Mutations in a minibinder designed against a Pseudoclavibacter DUF4913 protein

The target was the DUF4913 domain-containing protein from Pseudoclavibacter.

Target sequence: MPKDWEAFGTGAAAFAPDPSDVDDDVEPDVESGATEESDLYYASLDEFVRGFLISGYARHINGHARVWAGRYWEYPEAMSRLGAMWRAWEFLRKDSATGLSVWYLNHADPHMRVLLDKDGPFAGADHDNPENLNRPGEPLPYVPEEASRTTQ

Starting binder sequence: SEEEIPSWAELSRIVNFLAFMLANEEVREKLKKIIGEKALEKLHYIIKKGGMRIVEEEFEGLRKILPEEDALRVLAAALRYIAEKLEEVAAQ

Predicted complex (target, then binder):
């Protein structure tokens, strides 16, 4: 086992970005310290969605029984529900014993049942667009929100 | 039974567990004492940035030198080992 574990990351290391290629803030928190921003593991909702959610709640999105939009940020209710899930996650990650169970049961399951519903917040998405579909076992569809970074 | 080929669903559950557990600073510090700082930093970076995508990339890399079944078994064994250690440190 230990020898097999040491092989993990060999392929990923070849494709992983250079750690010095940082969007991360070596910047100190110029505010009053470890409050809201310094407590966040994911600095934004989008980082949480792409870093945890789409893999942590993967479902087959066929455009019939379950629907989704890769451009989730175009849907106000989805933004609100996903934001609530992200904030709960950031709180619950501090409880390594039960936090994940509480997060799934009390936060992710109820919100995702609504979001994946064919008549839910993503009902208006283009169900034939490949960016809104996936194959079984794949993460939820995701499109980067490039426009928001350029409009500051 | 126990020799069944690991499924992608099982690997995904393990990776999600790792991603959640490694987001806890106290857990990372305890795991560091078991696997060392360099290994922890690499593991943490890979899991935080990639999740299941990294698992798929590791699988494809292993598939270059192993049959599919063996690549899945190696990958699952590595992930299960880390998950076991995380459960141990979280219980302290």
């Amino acid at each position: 086992m230990p020898k097999d574990w040491e092989a993990f990351g060999t392929g990923a290391a070849a494709f992983a970005p250079d750690p010095s290629d940082v969007d991360d803030d070596v910047e100190p928190d110029v505010e009053s310290g470890a409050t809201e921003e310094s407590d966040l593991y994911y600095a934004s909702l989008d980082e949480f969605v792409r870093g945890f959610l789409i893999s942590g709640y993967a479902r087959h999105i066929n455009g019939h029984a379950r629907v989704w939009a890769g451009r989730y940020w175009e849907y106000p209710e989805a933004m609100s529900r996903l934001g609530a899930m992200w904030r709960a996650w950031e709180f619950l990650r501090k409880d390594s014993a039960t936090g994940l169970s509480v997060w799934y049961l009390n936060h992710a399951d109820p919100h995702m049942r609504v979001l994946l519903d064919k008549d839910g917040p993503f009902a208006g998405a283009d169900h034939d667009n490949p960016e809104n579909l996936n194959r079984p076992g794949e993460p939820l569809p995701y499109v980067p929100e490039e426009a928001s970074r350029t409009t500051q | 039974s126990e020799e069944e080929i690991p499924s992608w669903a099982e690997l995904s559950r393990i990776v999600n567990f790792l991603a959640f557990m490694l987001a806890n600073e106290e857990v990372r510090e305890k795991l560091k004492k078991i696997i060392g700082e360099k290994a922890l930093e690499k593991l943490h970076y890979i899991i935080k940035k990639g999740g299941m995508r990294i698992v798929e990339e590791e699988f494809e890399g292993l598939r270059k030198i192993l049959p599919e079944e063996d690549a899945l078994r190696v990958l699952a064994a590595a992930l299960r080992y880390i998950a076991e250690k995380l459960e141990e440190v979280a219980a302290q």

All structures and effects on binding described here were predicted by computation, and none was measured.

Round 1 introduced His44Asn + Tyr45Ser into the binder's third helix, and the pair was disfavored by the calculation. Asn44 preserved the histidine's hydrogen bond and contact with target Tyr41, but the small Ser45 lost the tyrosine's contact with target Pro17. The binder also moved, separating its Ile35, Ala39 and Tyr81 from target Trp5, so lost nonpolar contact was a plausible cause. The starting sequence remained the working design.

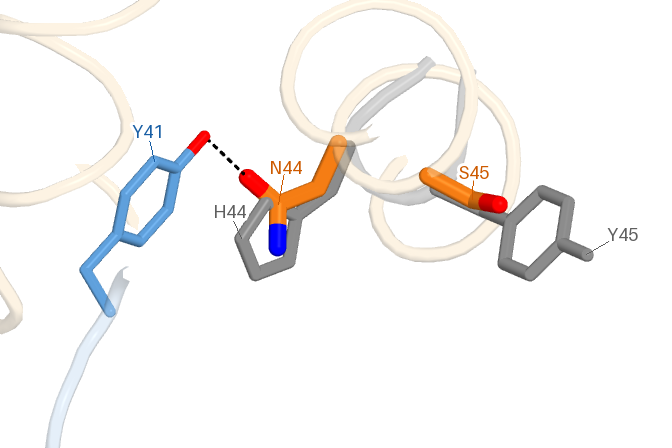
His44Asn + Tyr45Ser near target Tyr41, with the old binder overlaid on the new pose, old side chains in gray, new ones in orange and target residues in blue. The close-ups each come from a single predicted structure, whose polar contacts are dashed; the description keeps to bonds found in a majority of the models.

In round 2, Glu57Arg in the fourth helix was predicted to be harmless but no improvement, and was not kept. The glutamate had only grazed target Ala12 and the arginine made no lasting contact, which probably explained why reversing the charge mattered so little.

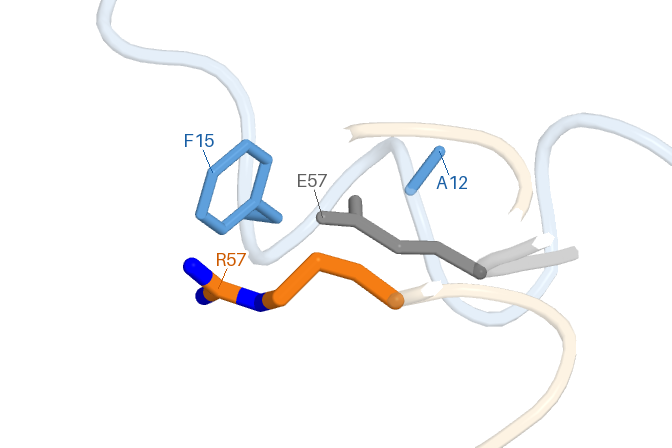
Glu57Arg with target Ala12 and Phe15.

Phe20Gln, in round 3, was predicted to destabilize the complex severely and was discarded. From the binder's first helix, Phe20 had sat among target Phe52, Trp89, Leu92, Arg93, Gly99 and Leu100. With glutamine, the binder could not be placed reliably. A polar amide was presumably a poor substitute for an aromatic ring in this largely hydrophobic pocket.

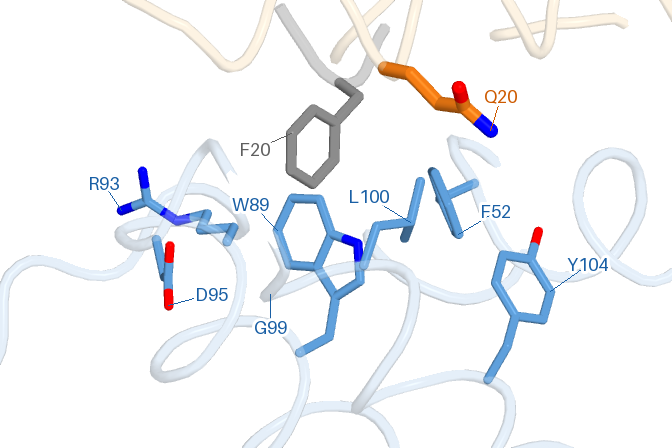
Phe20Gln with target Phe52, Trp89, Arg93 and Leu100, among others.

Round 4 combined Lys48Thr + Glu58Asn, which were computed to be unfavorable and were dropped. Thr48, in the third helix, still touched target Tyr41 but lacked the lysine's hydrogen bond to its backbone. Glu58 had lain against target Phe8, Gly9, Gly11 and Ala12, hydrogen bonding to the backbone of the last two, whereas Asn58 held none of these in the shifted complex. Either shortened side chain could have been responsible.

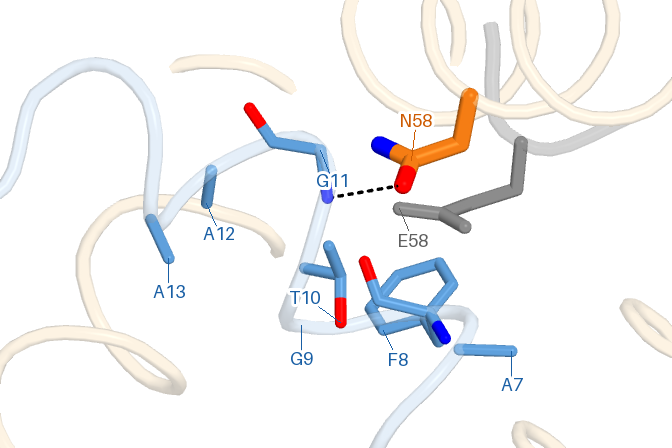
Glu58Asn beside target residues Ala7 to Ala13.

The calculation strongly disfavored Lys42Thr + Lys48Phe in round 5, and neither was retained. Thr42 gave up faint contacts with target Gly9 and Ala13. Phe48 lay against target Tyr41 and Tyr42, but its ring could not donate the lysine's hydrogen bond. The binder shifted away from target Trp5, and the added aromatic contact apparently did not offset these losses.

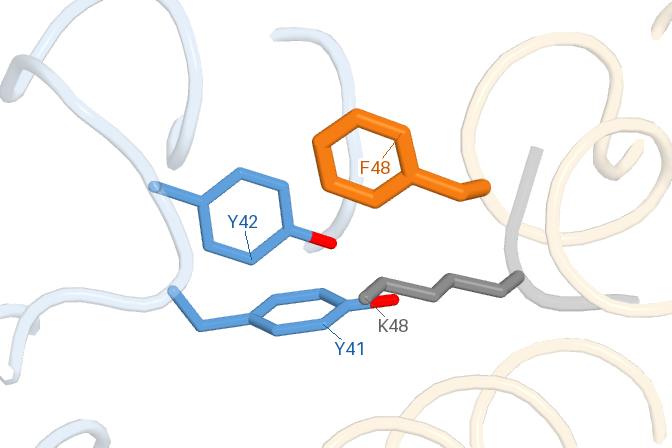
Lys48Phe with target Tyr41 and Tyr42.

Round 6 tested Leu22Ala + Ala39Ser, a pair predicted to be harmful and set aside. Position 22, in the first helix, skimmed target Tyr41 with either side chain. Position 39, in the third, exchanged target Trp5 for Phe15 as the binder moved. Binder Ile35 and Tyr81 also left Trp5, though the share of each mutation was unclear.

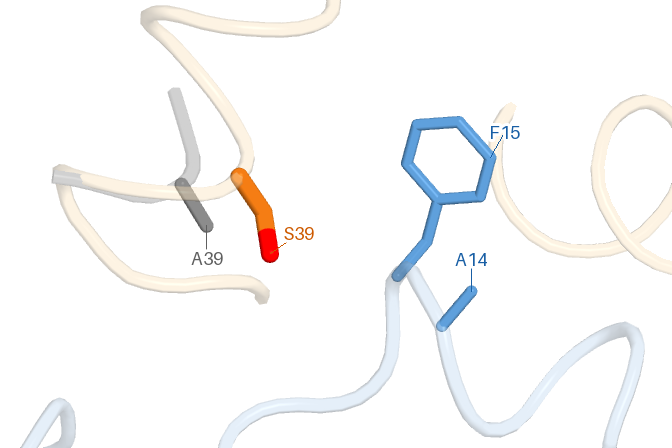
Ala39Ser near target Ala14 and Phe15, with the old binder overlaid on the new pose.

In round 7, Tyr81Glu in the fifth helix was predicted to stabilize the complex and entered the working design. The tyrosine had rested on target Met1 and Trp5, while the glutamate only brushed Pro2, Asp4 and Trp5. The binder repositioned, and its Ala39 left Trp5 too. These contacts did not explain the gain, but they suggested that losing contact with Trp5 was not always costly.

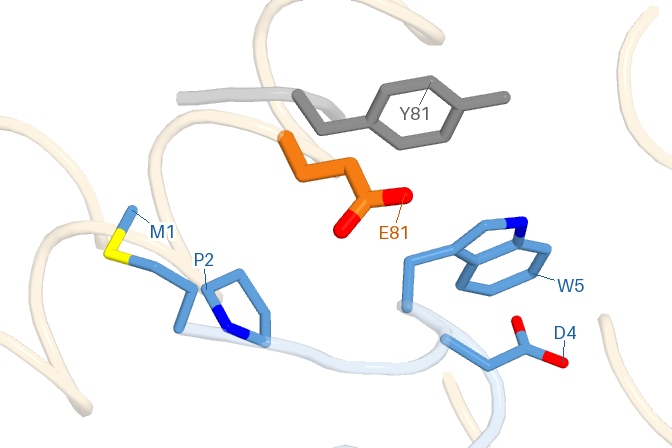
Tyr81Glu with target Met1, Pro2, Asp4 and Trp5.

Leu43Val, in the third helix, was computed to be unfavorable in round 8 and was not adopted. Neither residue touched the target consistently, although the binder shifted and its Ile46 met target Phe8. The effect may have been indirect, with the smaller valine supporting the binder's helices less well.

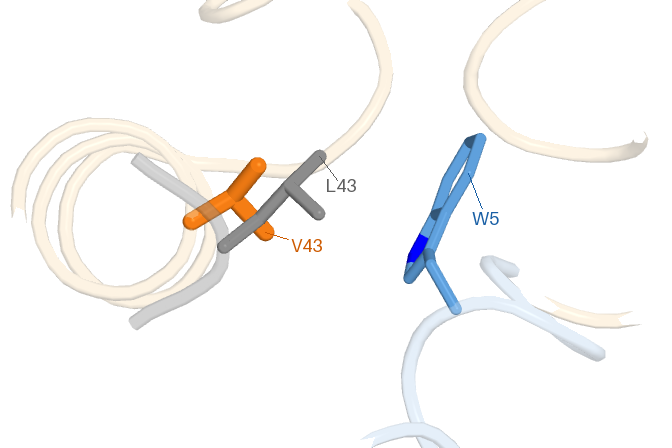
Leu43Val near target Trp5.

Round 9 paired Ile46Ala + Ile54Thr, which were predicted to destabilize the complex and were abandoned. Ala46 lost the isoleucine's contact with target Gly9, while Thr54, in the fourth helix, gained one with target Phe15 in an altered pose. Removing hydrophobic bulk at two positions may have outweighed that addition.

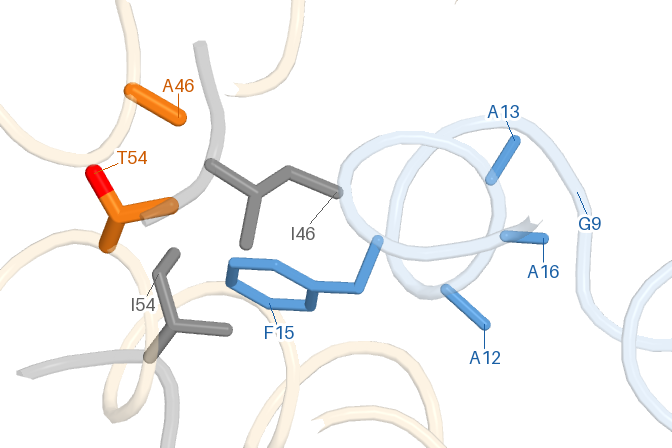
Ile46Ala + Ile54Thr with target Gly9, Ala12, Ala13, Phe15 and Ala16.

In round 10, the first-helix pair Phe17Arg + Leu22Met was disfavored by the calculation and left out. Arg17 lost the phenylalanine's light contact with target Leu100, and Met22, like leucine, merely grazed target Tyr41. The binder moved, and a charge may have been unwelcome near Leu100, but such small contact changes offered little explanation.

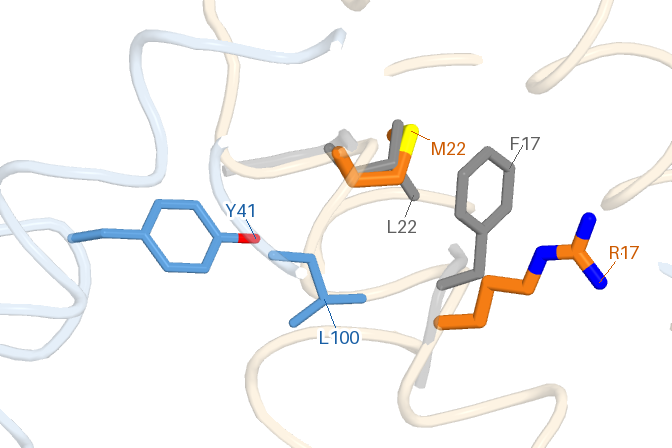
Phe17Arg + Leu22Met with target Tyr41 and Leu100.

Round 11 brought Lys42Ile + Lys49Val, which were predicted to be helpful and joined Glu81 in the working design. Lys42 had only brushed target Gly9 and Thr10, whereas Ile42 settled against Pro17 in a target loop. Val49 lightly touched target Val30, where the lysine had made no lasting contact. As the binder moved, its Leu31 reached target Phe8, His44 reached Val30 and Glu81 hydrogen bonded to the Gly11 backbone, while Ile35 left Trp5. Nonpolar side chains plausibly suited these loop residues better than lysines, although neither mutation was tested alone.

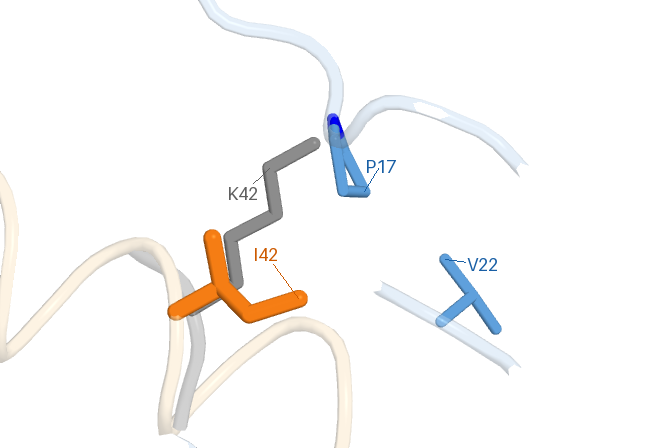
Lys42Ile near target Pro17 and Val22, with the old binder overlaid on the new pose.

Leu43Ile, in round 12, was computed to be neutral, and leucine stayed. Leu43 by then contacted target Trp5 and Phe8, and isoleucine retained only Trp5. Unlike the earlier valine, it preserved leucine's volume, which may have been what this position needed.

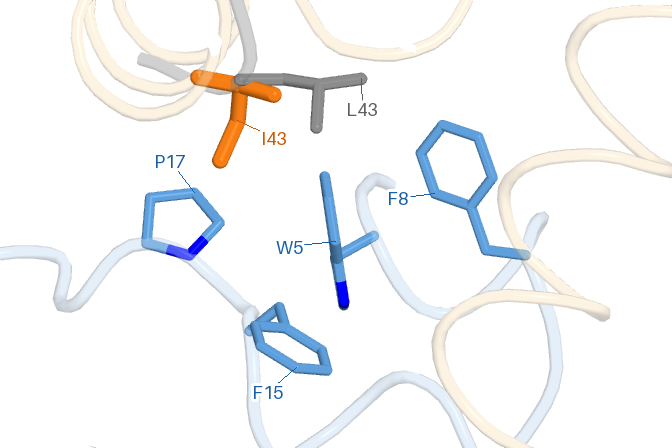
Leu43Ile with target Trp5, Phe8, Phe15 and Pro17.

In round 13, Ala23Gly + Glu56Arg were predicted to be harmful and were not carried forward. At the end of the first helix, Gly23 kept a backbone hydrogen bond to target Arg93 but lost the alanine's nonpolar contacts with Tyr41, Trp89 and Arg93. Arg56, in the fourth helix, just reached target Glu138 and Pro139, which the glutamate had not. The shifted binder also lost contacts with target Phe8 and a salt bridge from its Arg28 to target Glu31.

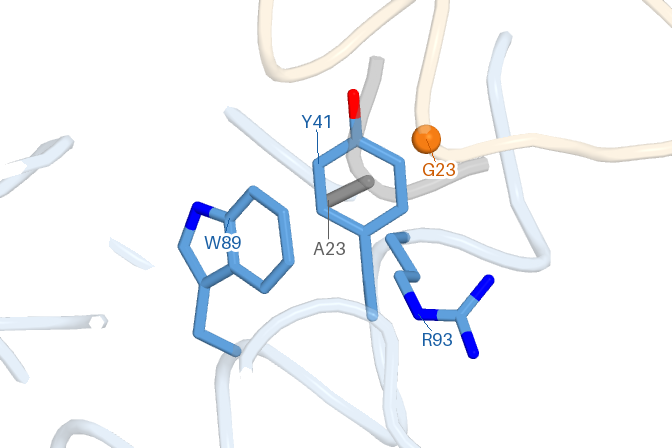
Ala23Gly with target Tyr41, Trp89 and Arg93.

Ala23Gly + Ala78Ile were computed to be highly unfavorable in round 14 and were rejected. Gly23 again kept only its backbone hydrogen bond. In the fifth helix, Ala78 had touched target Phe15, whereas Ile78 met Asp4, Trp5 and Phe8 in a different binding arrangement. The larger side chain may not have fitted the previous one.

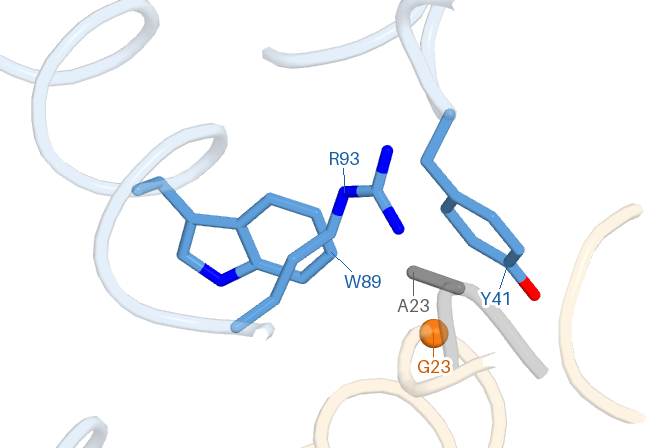
Ala23Gly beside target Tyr41, Trp89 and Arg93.

Round 15 tried Ala19Thr + Ala23Gly, which were predicted to be harmless, without a gain that warranted keeping them. Thr19, in the first helix, touched target Phe52 as alanine had, and Gly23 lost the same contacts as before. Binder His44 left target Val30 and binder Glu25 approached the like-charged target Asp39, but the overall placement held.

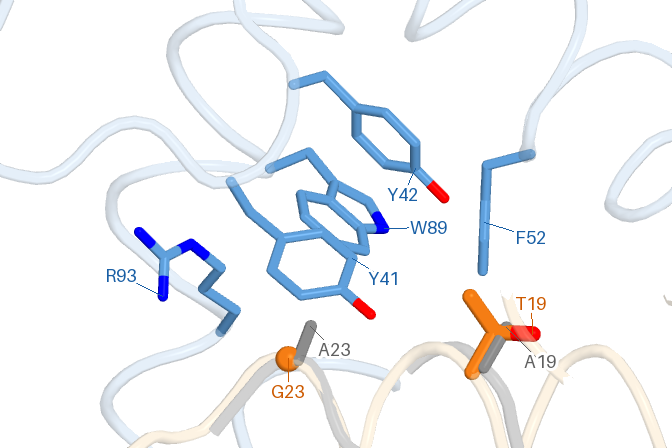
Ala19Thr + Ala23Gly with target Tyr41, Tyr42, Phe52, Trp89 and Arg93.

In round 16, Ala23Gly alone was strongly disfavored by the calculation, and alanine was retained. The backbone hydrogen bond survived, but the binder shifted, its Leu31 and Ile35 left target Phe8, and the salt bridge to target Glu31 broke. The alanine methyl probably helped seat the helix against target Tyr41 and Trp89, and glycine may also have loosened the helix. By comparison, Thr19 had apparently offset this penalty and Arg56 had softened it, although the contacts did not show clearly how.

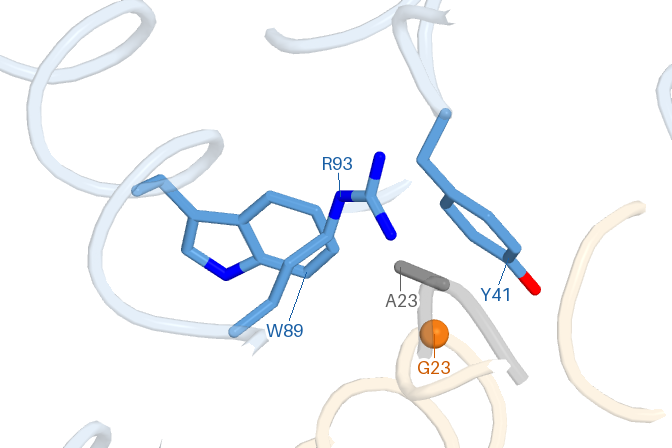
Ala23Gly alone, with target Tyr41, Trp89 and Arg93.

Met52Leu + Glu56Arg, in round 17, were predicted to stabilize the complex and were added to the working design. Neither original residue had a lasting target contact at that stage. Leu52 lay against target Ser55 and Pro139 and made a backbone hydrogen bond to Ser55. Arg56 hydrogen bonded to the backbone of target Pro136, despite the nearby positive charge of Arg135. Binder Trp8 also gained target Pro136 and Gly137, and binder Ser12 bonded to the Gly56 backbone. Engaging the target's C-terminal loop seemed to outweigh losing the Glu31 salt bridge and binder Ala23's nonpolar contact with Arg93, though the credit could not be divided.

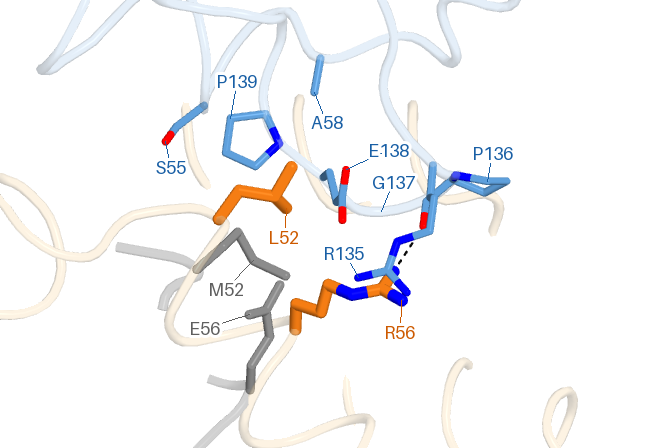
Met52Leu + Glu56Arg with target Ser55, Ala58 and Arg135 to Pro139.

Round 18 examined Asn16Pro + Ala78Ile, which were predicted to be very harmful and were not kept. Pro16 remained against target Phe52 and Gly56 and added Ser55, but lacked the asparagine's hydrogen bond to Tyr104. Proline may also have distorted the first helix, since binder Ser12 lost hydrogen bonds to the target backbone. Ile78 lost the alanine's contacts with target Gly11 and Phe15, so either mutation could have contributed.

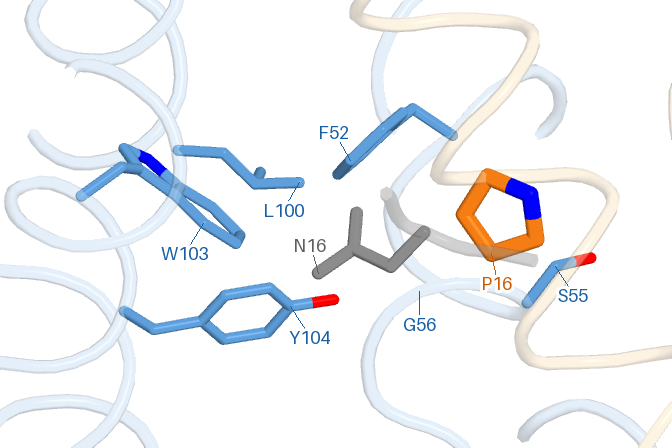
Asn16Pro with target Phe52, Ser55, Gly56, Leu100, Trp103 and Tyr104.

The best design overall carried Lys42Ile + Lys49Val + Met52Leu + Glu56Arg + Tyr81Glu. It was strongly favored over the start by the calculation, and its interface was modelled with confidence.

Final binder sequence: SEEEIPSWAELSRIVNFLAFMLANEEVREKLKKIIGEKALEILHYIIKVGGLRIVREEFEGLRKILPEEDALRVLAAALREIAEKLEEVAAQ

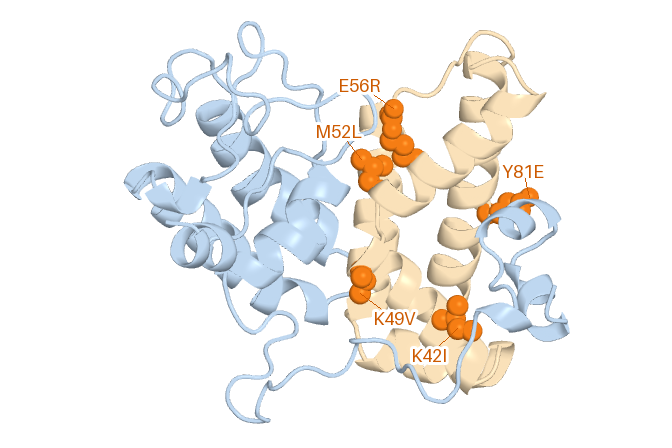
The final complex, with the target in pale blue, the binder in pale orange and the side chains that differ from the start as orange spheres.

Overall, the predictions favored an interface anchored by the binder's first helix, with aromatic Phe20 in the hydrophobic pocket around target Phe52, Trp89 and Leu100, Ala23 against Tyr41 and Trp89, and polar Ser12 and Asn16 supplying hydrogen bonds. They also favored nonpolar Ile42 and Val49 toward the target's Pro17 and Val30, Leu52 with Arg56 at its C-terminal loop, a leucine-sized residue at 43, and glutamate over tyrosine at 81. They argued against glutamine at 20, valine at 43 and an uncompensated glycine at 23. Proline at 16, isoleucine at 78 and replacements of Lys48 also appeared best avoided, although these were seen only in combination with other mutations.